Interviewer: The target is a GIY-YIG nuclease family protein from Psychrobacter, and the binder is a 64-residue minibinder.

Target sequence: MANNDGYIYILTNKFVPNIYKIGYTKRNPIERAKEISRATGVAGEWKVSRDWPVTEAYQTEQYIFAEFKSYRLDKKGEMFDFQGKGVEYVIKKMDNLLLKKQQKLKDYIDKLNKEKIEVQNRN
Starting binder sequence: MVEFTDEELFILASSLDSVKKYASKEELKKILKKLLKKAEKNPDGKFSEEFAEKLKEMYEELSQ

Co-folded model of the target and the binder:
Amino acid sequence: MANNDGYIYILTNKFVPNIYKIGYTKRNPIERAKEISRATGVAGEWKVSRDWPVTEAYQTEQYIFAEFKSYRLDKKGEMFDFQGKGVEYVIKKMDNLLLKKQQKLKDYIDKLNKEKIEVQNRN
Amino acid sequence: MVEFTDEELFILASSLDSVKKYASKEELKKILKKLLKKAEKNPDGKFSEEFAEKLKEMYEELSQ
């Protein structure tokens, strides 16, 4: 039972074309975007441009925030500016980042499994 | 004892539910100890206080 699974999302708002919200939710990303759009002081509507199903969504968000730190507009916020680049650039960077994370994790797990098999074969 | 780059260590920090399925309790404690040292120094500001607190809680539970 993977209680921490969820989604990473990228939200866009046409009134703020250079700024993206990146975050996580354990629920439906579209419903999360509606909650964010109803927050006071927000012009326009935040819409999901892309989401990714992930394990350990909160921890994955923390990894993403660390890797994208230089693009983060406020260290406590979820808003990012990728030097004026469009959302397709951000989606590609996110795709590459999550693939790298998955591959390195797989490599480590494969190493642990190889050690477990080697110990078992000695018996 | 496996030496990790800072990037690899953070990837493990973000994947601990997966790692704990394969790593021994002692390996997990070593990984978490290294992560907590990085989070306390936090030289690049990459660790949030909330994330560091969650890592500390996990380490303390394994150390019982």
């Amino acid at each position: 039972m993977a209680n921490n699974d969820g989604y990473i999302y990228i939200l866009t708002n046409k009134f703020v074309p250079n700024i993206y919200k990146i975050g996580y939710t354990k629920r439906n990303p579209i419903e999360r975007a509606k909650e964010i759009s109803r927050a006071t002081g927000v012009a326009g509507e935040w819409k999901v441009s892309r989401d990714w199903p992930v394990t350990e969504a909160y921890q994955t968000e923390q990894y993403i925030f660390a890797e994208f730190k230089s693009y983060r507009l406020d260290k406590k916020g979820e808003m990012f500016d990728f030097q004026g680049k469009g959302v397709e650039y951000v989606i590609k960077k996110m795709d590459n980042l999550l693939l790298k994370k998955q591959q390195k994790l797989k490599d480590y797990i494969d190493k642990l499994n190889k050690e477990k098999i080697e110990v078992q074969n000695r018996n | 004892m496996v030496e990790f780059t800072d990037e690899e260590l953070f990837i493990l920090a973000s994947s601990l539910d997966s790692v704990k399925k394969y790593a021994s309790k002692e390996e997990l404690k070593k990984i978490l100890k290294k992560l907590l040292k990085k989070a306390e120094k936090n030289p690049d500001g990459k660790f949030s206080e909330e994330f560091a607190e969650k890592l500390k809680e996990m380490y303390e539970e394994l150390s019982q």

Every structure here is computed, and designs are ranked by predicted interface quality, not by measured affinity. The first step makes two mutations in the binder's second helix, Glu27 to Val and Lys38 to Ala. How does the pair fare?

Designer: Together they are predicted to weaken binding, so the starting design remains the parent sequence. In the parent, the binder's Glu27 sits near the target's Glu115, two negative charges side by side. Val27 removes that clash but only grazes the target's Leu112. Lys38 has no steady contact before or after. Elsewhere, the binder's Glu8 loses its salt bridge with the target's Lys104, and Val19 no longer packs against Tyr108. Those losses fit the result, but the pair can't tell us which mutation is responsible.

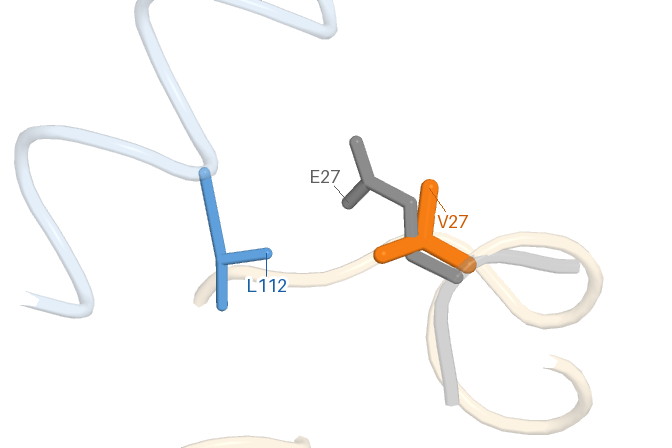
Glu27 to Val, with the old binder laid onto the new pose: old side chain gray, new one orange, and the target's Leu112 blue. Throughout, dashed lines are the polar contacts of just the one model drawn; the text goes by what most predictions agree on, which may be fewer bonds.

Interviewer: The next step is Tyr22 to Leu, near the end of the binder's first helix. What happens?

Designer: This one is strongly disfavored by the calculation, and the parent sequence stays unchanged. Tyr22 rests against the target's Ile109, Leu112 and Asn113. With Leu22, the prediction settles on no reliable placement, so there are no new contacts to read. Leucine is also hydrophobic, but it is smaller and has no aromatic ring; it may cover this patch less well in this sequence.

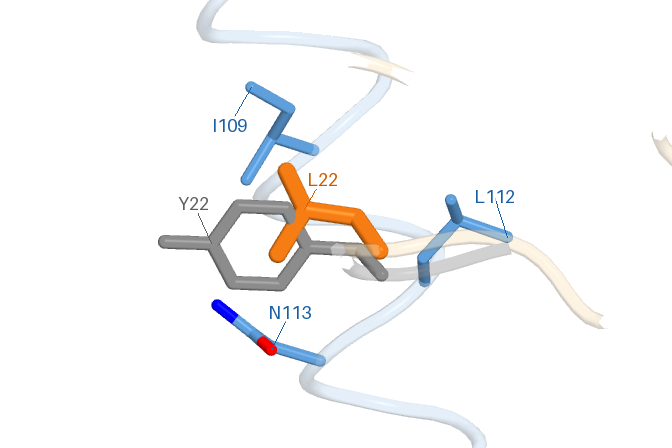
Tyr22 to Leu, with the variant laid onto the earlier design's pose, and the target's Ile109, Leu112 and Asn113.

Interviewer: Now Glu27 to Val by itself, with Lys38 left alone. How does that compare with the parent sequence?

Designer: It is a far better predicted binder, and Val27 is carried forward. The valine now packs against the target's Leu112. My inference is that an uncharged, hydrophobic side chain suits this spot better than a glutamate facing Glu115.

The whole pose also shifts. The binder's Glu7 trades its salt bridge with Lys100 for one with Lys104, Glu8 moves from Lys104 to pack on Tyr108, and Ile11 reaches Leu105. Leu16 gives up a backbone hydrogen bond to Glu56. Why the same valine does poorly alongside Lys38 to Ala isn't clear from the contacts, since residue 38 touches nothing steadily.

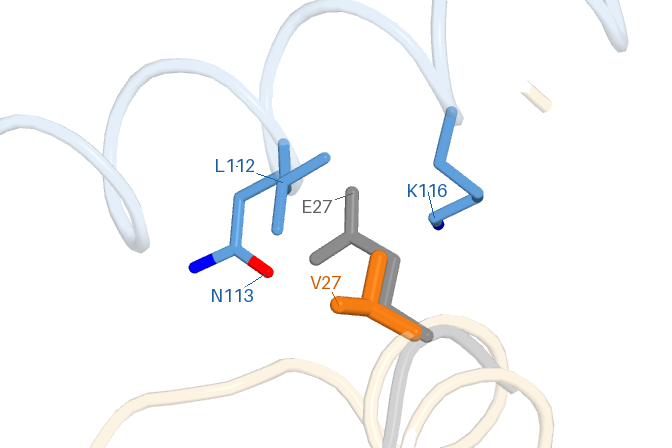
Glu27 to Val, with the old binder laid onto the new pose, and the target's Leu112, Asn113 and Lys116.

Interviewer: The next step changes two neighbors, Tyr22 to Gln and Ala23 to Glu, where helix 1 runs into a loop. What is the verdict?

Designer: The double mutation is predicted to be severely damaging, and the parent sequence is kept. In the shifted pose, Tyr22 packs on the target's Ile109 and its backbone hydrogen-bonds to Asn113, while Ala23 lightly touches both residues. The variant has no dependable docked position. A likely reason is that polar and charged side chains replace less polar ones beside hydrophobic Ile109, though the two effects can't be separated.

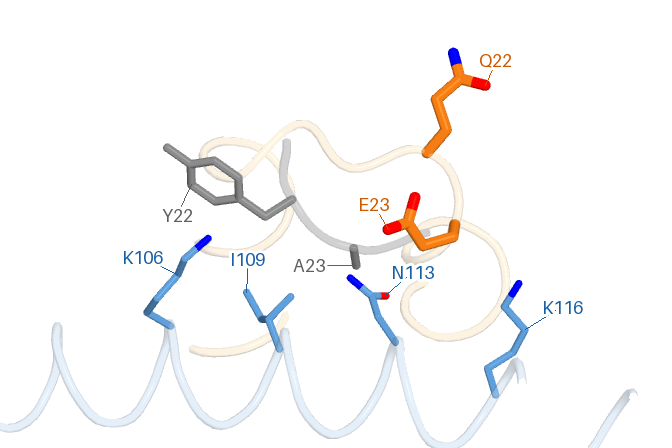
Tyr22 to Gln and Ala23 to Glu, with the variant laid onto the earlier design's pose, and the target's Lys106, Ile109, Asn113 and Lys116.

Interviewer: What about Leu16 to Asn, in helix 1?

Designer: It is predicted to weaken binding by a large margin, so Leu16 stays. The leucine makes only slight contact with the target's Glu56, and with Asn16 the model no longer gives a trustworthy pose. So small a contact doesn't explain so large a loss. Asparagine swaps a hydrophobic side chain for a polar one, which may matter more than the direct touch suggests.

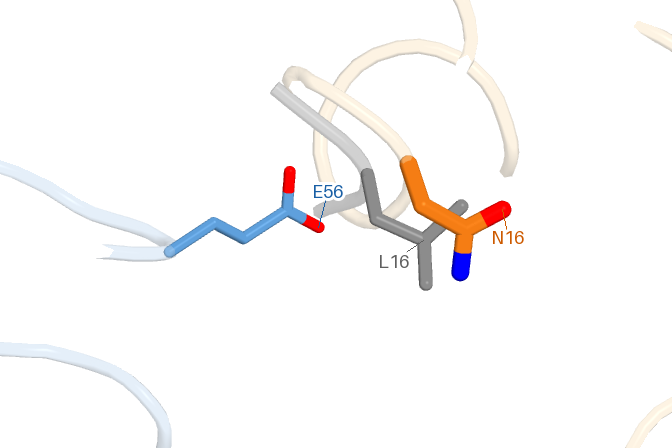
Leu16 to Asn, with the target's Glu56.

Interviewer: Then Phe51 to Tyr, in helix 3. That adds a single hydroxyl group. Does it matter?

Designer: In the prediction, very much: Tyr51 makes a far poorer predicted binder, and Phe51 is retained. Yet both rings pack on the target's Glu56 and Gln59, so the direct contacts don't explain the drop. The changes lie around them. Ala13 no longer packs on Gln59, Ser48 loses Tyr58, and Asp17 moves away from Glu56, while Glu7 gains packing on Lys104. Perhaps the extra polar group is poorly accommodated here.

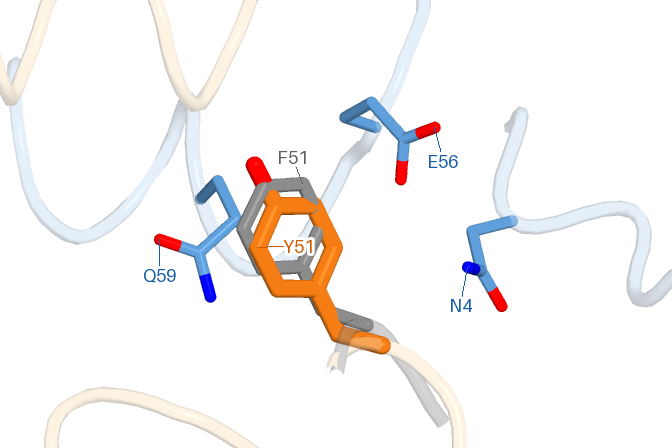
Phe51 to Tyr, with the target's Asn4, Glu56 and Gln59.

Interviewer: Back to helix 1 for Ser18 to Ala. What does losing that hydroxyl do?

Designer: It is predicted to be tolerated, with no real change in rank, and the parent sequence keeps its serine. Either side chain just brushes the target's Leu105 and Ile109. One hydrogen bond disappears elsewhere, from the binder's Lys54 to the backbone of Ala2. The serine's hydroxyl makes no hydrogen bond to the target in this pose, which probably explains why its removal costs so little.

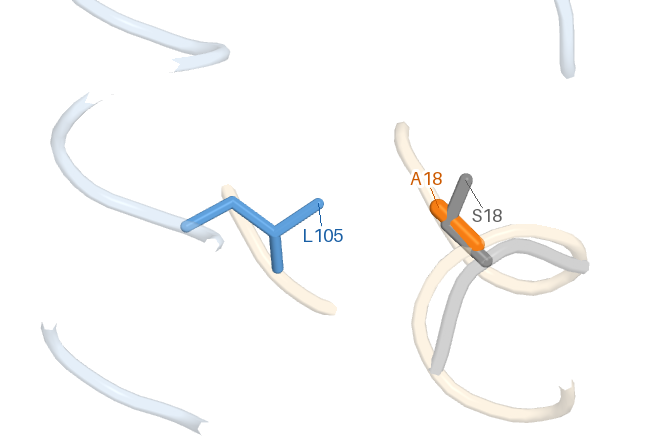
Ser18 to Ala, with the target's Leu105.

Interviewer: Next is Phe10 to Leu, also in helix 1. Which side chain comes out ahead?

Designer: Leucine is favored by the calculation, and it joins Val27 in the parent sequence. Phe10 packs on the target's Gln62, Tyr63 and Ala66; Leu10 keeps only Tyr63. Counting contacts would suggest the opposite result, so they don't account for the gain. One possibility is that the smaller side chain fits with less crowding while staying hydrophobic.

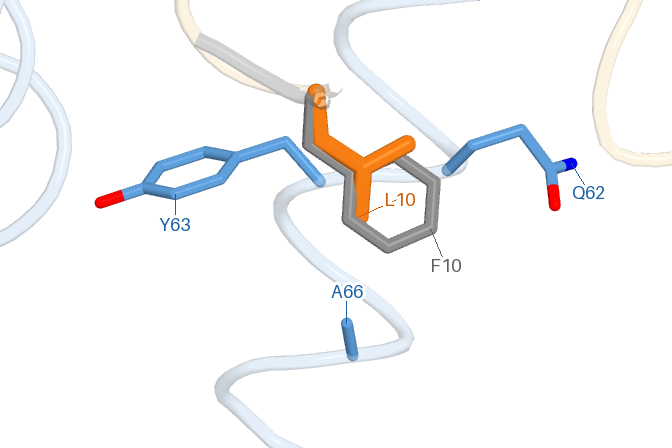
Phe10 to Leu, with the target's Gln62, Tyr63 and Ala66.

Interviewer: Glu57 to Tyr moves us to helix 3. What does an aromatic ring do there?

Designer: It is predicted to be neutral, and Glu57 stays in the parent sequence. The glutamate lightly meets the target's Met1 and Ala2, whereas Tyr57 packs properly on Met1. That extra hydrophobic contact brings no overall benefit, perhaps because Met1, the very first residue of the chain, offers little to hold on to.

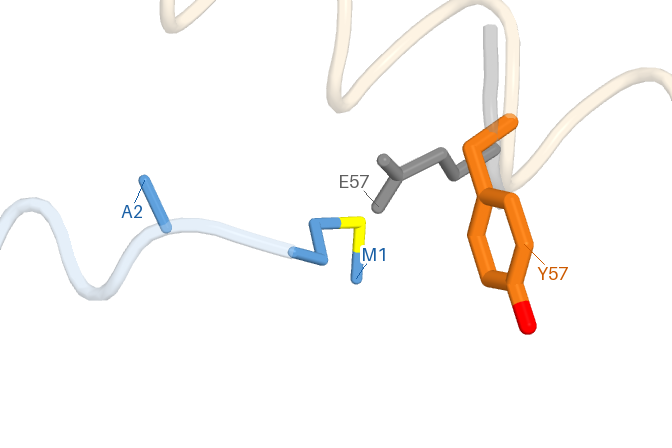
Glu57 to Tyr, with the target's Met1 and Ala2.

Interviewer: And Glu61 to Lys, farther along the same helix, which reverses a charge?

Designer: The calculation hardly distinguishes the two, so the mutation counts as tolerated and isn't adopted. Glu61 has a faint contact with the target's Met1, and Lys61 has no steady one. With so little interface at this position, even a reversed charge probably has little to act on.

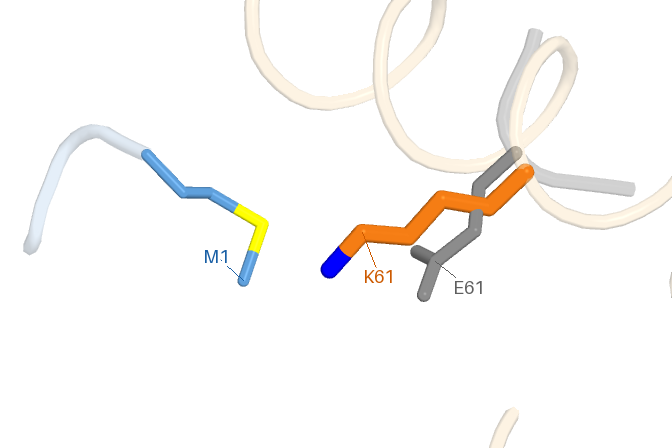
Glu61 to Lys, with the target's Met1.

Interviewer: The next step pairs two helix 1 mutations, Glu7 to Tyr and Ser14 to His. How do they do?

Designer: As a pair they are predicted to be highly damaging, and neither is kept. Glu7 forms a salt bridge with the target's Lys104, although it also lies near the like-charged Glu67. Ser14 packs on Gln59 and Thr60, hydrogen-bonds to Lys101, and makes a backbone hydrogen bond to Thr55. The variant has no convincing pose. Tyrosine can't replace glutamate's negative charge, and histidine is much bulkier than serine; either change could be at fault.

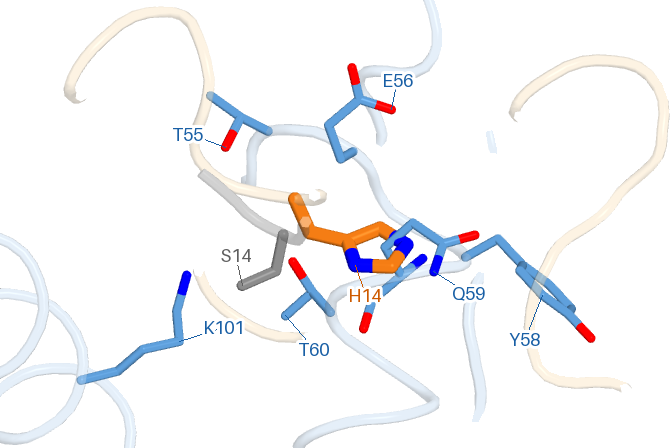
Ser14 to His, with the variant laid onto the earlier design's pose, and the target's Thr55, Glu56, Tyr58, Gln59, Thr60 and Lys101.

Interviewer: One position earlier, there's Ala13 to His. What does the model make of it?

Designer: It strongly disfavors the mutation, so Ala13 remains. The alanine packs directly on the target's Gln59. Once histidine is there, the predicted complex loses any well-defined arrangement. The likeliest reason is size: a ring takes the place of a single methyl group where helix and target already meet.

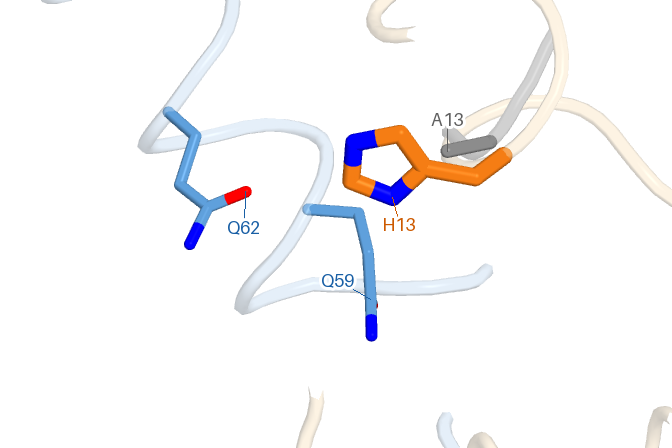
Ala13 to His, with the target's Gln59 and Gln62.

Interviewer: The same position is tried with a smaller polar residue, Ala13 to Asn. Where does that land?

Designer: It is a poorer predicted binder, though the drop is less severe than with histidine, and the parent sequence still stands. Asn13 continues to pack on Gln59, but its surroundings rearrange. The binder's Phe4 swaps Leu112 for Tyr108, and Ser14's backbone hydrogen bond moves from Thr55 to Lys101. Ser24 gains a hydrogen bond to Asn113, while Lys46 loses its backbone hydrogen bond to Gln59. Asparagine is both larger and more polar than alanine, so either property could contribute.

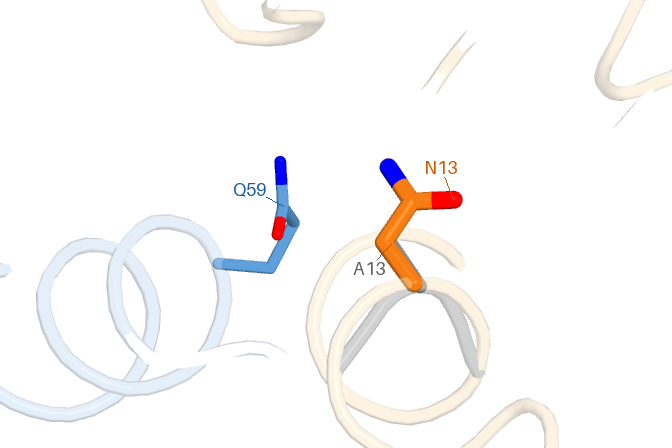
Ala13 to Asn, with the target's Gln59.

Interviewer: Now Ser14 to Pro, on its own. What is the effect?

Designer: A large predicted loss of binding, so Ser14 is retained. This is the serine that packs on Gln59 and Thr60 and hydrogen-bonds to Lys101 and, through its backbone, to Thr55. The proline variant yields no pose worth reading. Proline generally disrupts the middle of a helix, and it can't supply serine's hydroxyl, so a poor outcome is plausible on both counts.

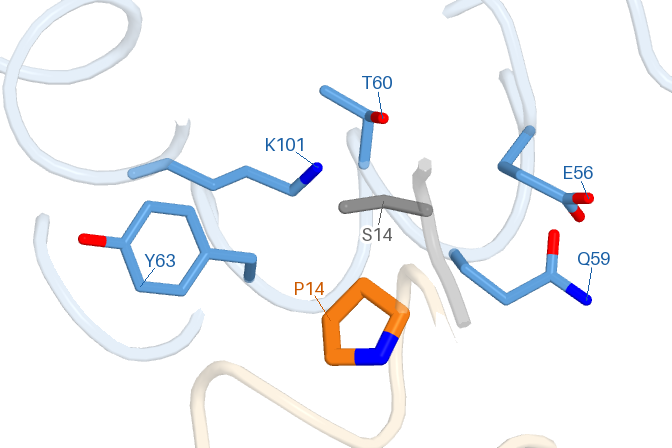
Ser14 to Pro, with the target's Glu56, Gln59, Thr60, Tyr63 and Lys101.

Interviewer: In helix 2, Ile31 to Met exchanges one hydrophobic residue for another. Does the calculation care?

Designer: Yes, it predicts weaker binding, and Ile31 stays in place. The isoleucine only skims the target's Leu112, and the methionine has no lasting contact at all. Losing that slight touch may contribute, but it seems too small to be the whole explanation.

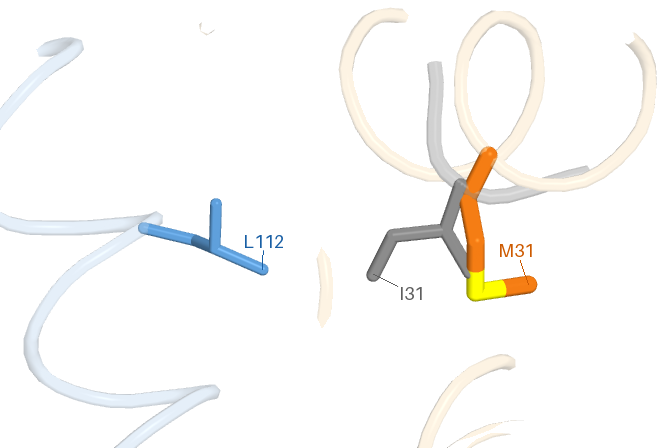
Ile31 to Met, with the target's Leu112.

Interviewer: What about Ala23 to Ser, in the loop after helix 1?

Designer: It is predicted to be tolerated, with essentially no change, so alanine is kept. Both residues lightly touch the target's Ile109 and Asn113, and Leu16 picks up packing on Glu56. Serine is nearly as small as alanine and carries no charge, which probably lets it fit in the same space.

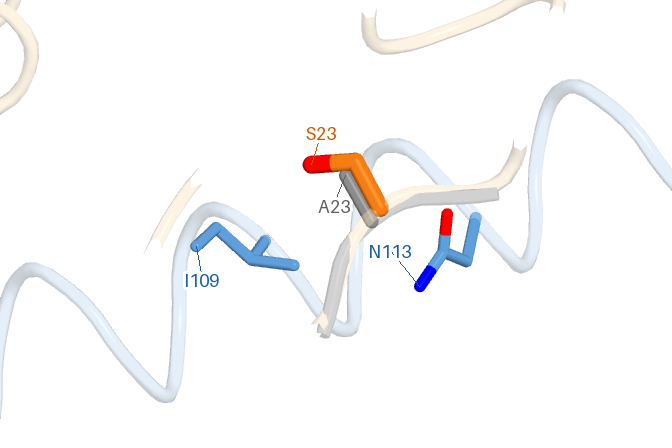
Ala23 to Ser, with the target's Ile109 and Asn113.

Interviewer: Ser18 comes up again, this time as Ser18 to Tyr. What does the much larger side chain do?

Designer: Overall, the prediction is level with the parent sequence, which keeps Ser18. Tyr18 itself packs on the target's Leu105, Lys106 and Ile109, far more than serine does. Around it, Leu12 gains Tyr108, Ala23 packs on Ile109, and Phe4 moves from Leu112 to Tyr108, but Tyr22 loses its packing on Ile109. The new contacts may simply be offset by such exchanges.

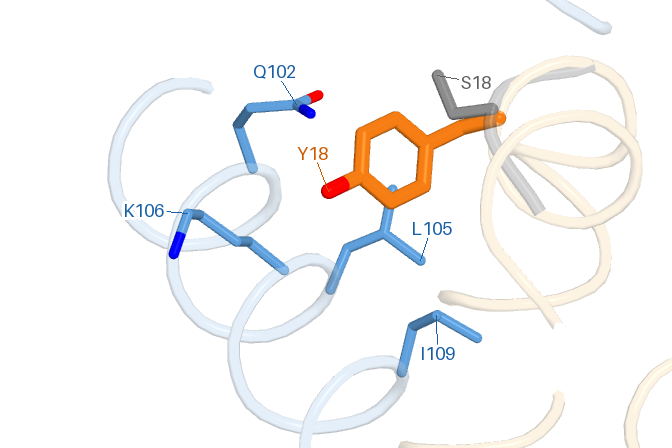
Ser18 to Tyr, with the target's Gln102, Leu105, Lys106 and Ile109.

Interviewer: The next step combines Tyr22 to Leu with Lys30 to Pro, in helix 2. How does the combination rank?

Designer: The pair is predicted to be advantageous, and both mutations enter the parent sequence alongside Leu10 and Val27. Leu22 preserves the packing on Ile109 and the backbone hydrogen bond to Asn113. Pro30 comes into slight contact with Lys116, which Lys30 doesn't touch steadily. Val27 now also packs on Asn113 and Lys116, and Ser24 hydrogen-bonds to Asn113, although Glu26 loses its salt bridge with Lys116.

Tyr22 to Leu fared badly alone in the starting sequence. Here both the partner and the background differ, so the gain can't be assigned to either mutation.

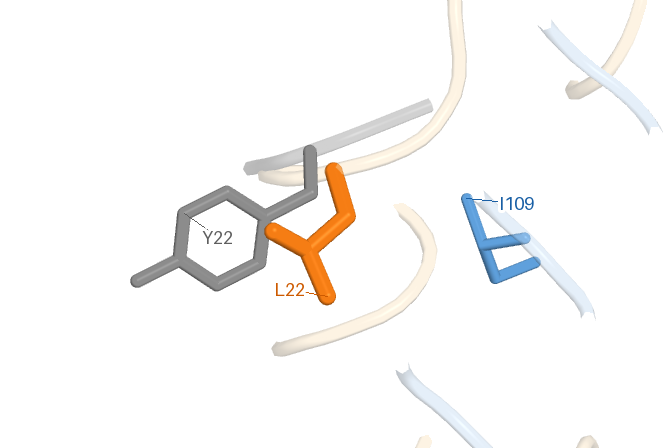
Tyr22 to Leu, with the target's Ile109.

Interviewer: And Ala23 to Lys, in this updated parent sequence?

Designer: It is predicted to be severely damaging, and Ala23 remains. The alanine packs on the target's Ile109, while Lys23 finds no steady partner. Leu22 and Ser24 both lose backbone hydrogen bonds to Asn113, and Leu10 loses Gln62; Ile31's new packing on Leu112 doesn't compensate. A long, charged side chain is probably a poor match for hydrophobic Ile109.

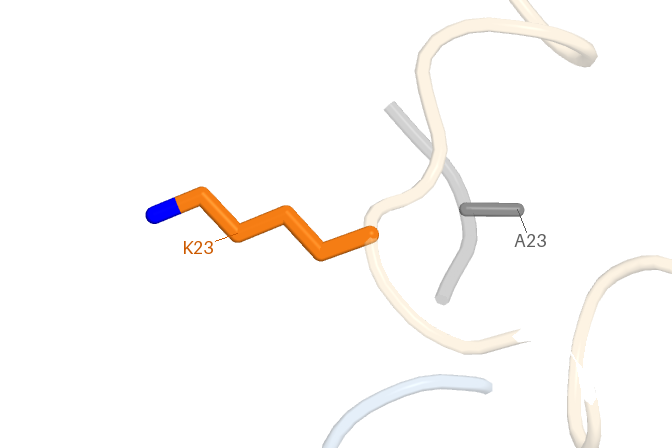
Ala23 to Lys, with the old binder laid onto the new pose and no target residue close enough to be drawn.

Interviewer: Which sequence stands as the overall best?

Designer: The one carrying Phe10 to Leu, Tyr22 to Leu, Glu27 to Val and Lys30 to Pro. It is a far better predicted binder than the starting design.

Final binder sequence: MVEFTDEELLILASSLDSVKKLASKEVLKPILKKLLKKAEKNPDGKFSEEFAEKLKEMYEELSQ

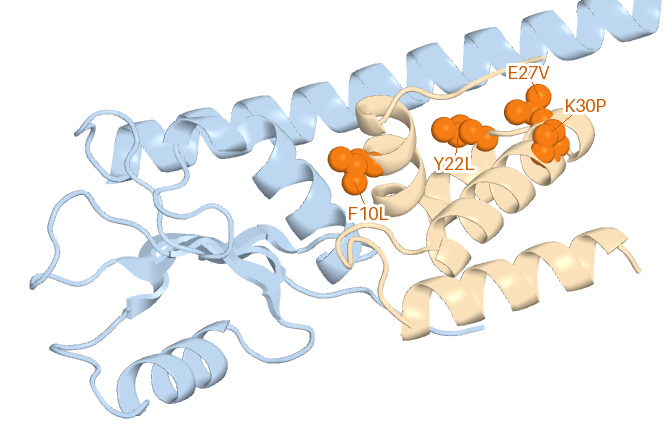
The whole final complex, with the target pale blue, the binder pale orange, and the side chains that differ from the start shown as orange spheres.

Interviewer: What, then, does this target want from a binder?

Designer: The predictions favor a first helix that lies close to the target. Position 13 should stay small: alanine outranks asparagine and, by more, histidine. At 14, serine is favored and proline strongly disfavored; histidine was tried only with a second mutation. Position 10 favors leucine over phenylalanine, and 16 favors leucine over asparagine.

Near Ile109, Leu112 and Asn113, the predictions favor hydrophobic side chains at 22 and 27. Valine at 27 brings a large gain alone, but not alongside Lys38 to Ala. Leucine at 22 remains uncertain, because its outcome changes with its context. Position 23 should be small and uncharged: alanine and serine rank alike, while lysine is strongly disfavored. Isoleucine is preferred to methionine at 31, and phenylalanine to tyrosine at 51.

Glu7 pairs with the target's Lys104, and Lys54 with Glu56. Keeping those opposite charges is sensible, though neither has been tested alone. Positions 18, 57 and 61 are more permissive in the changes tried. What to avoid is bulk at 13, proline at 14, charge at 23, and the assumption that more contacts always mean a better predicted binder.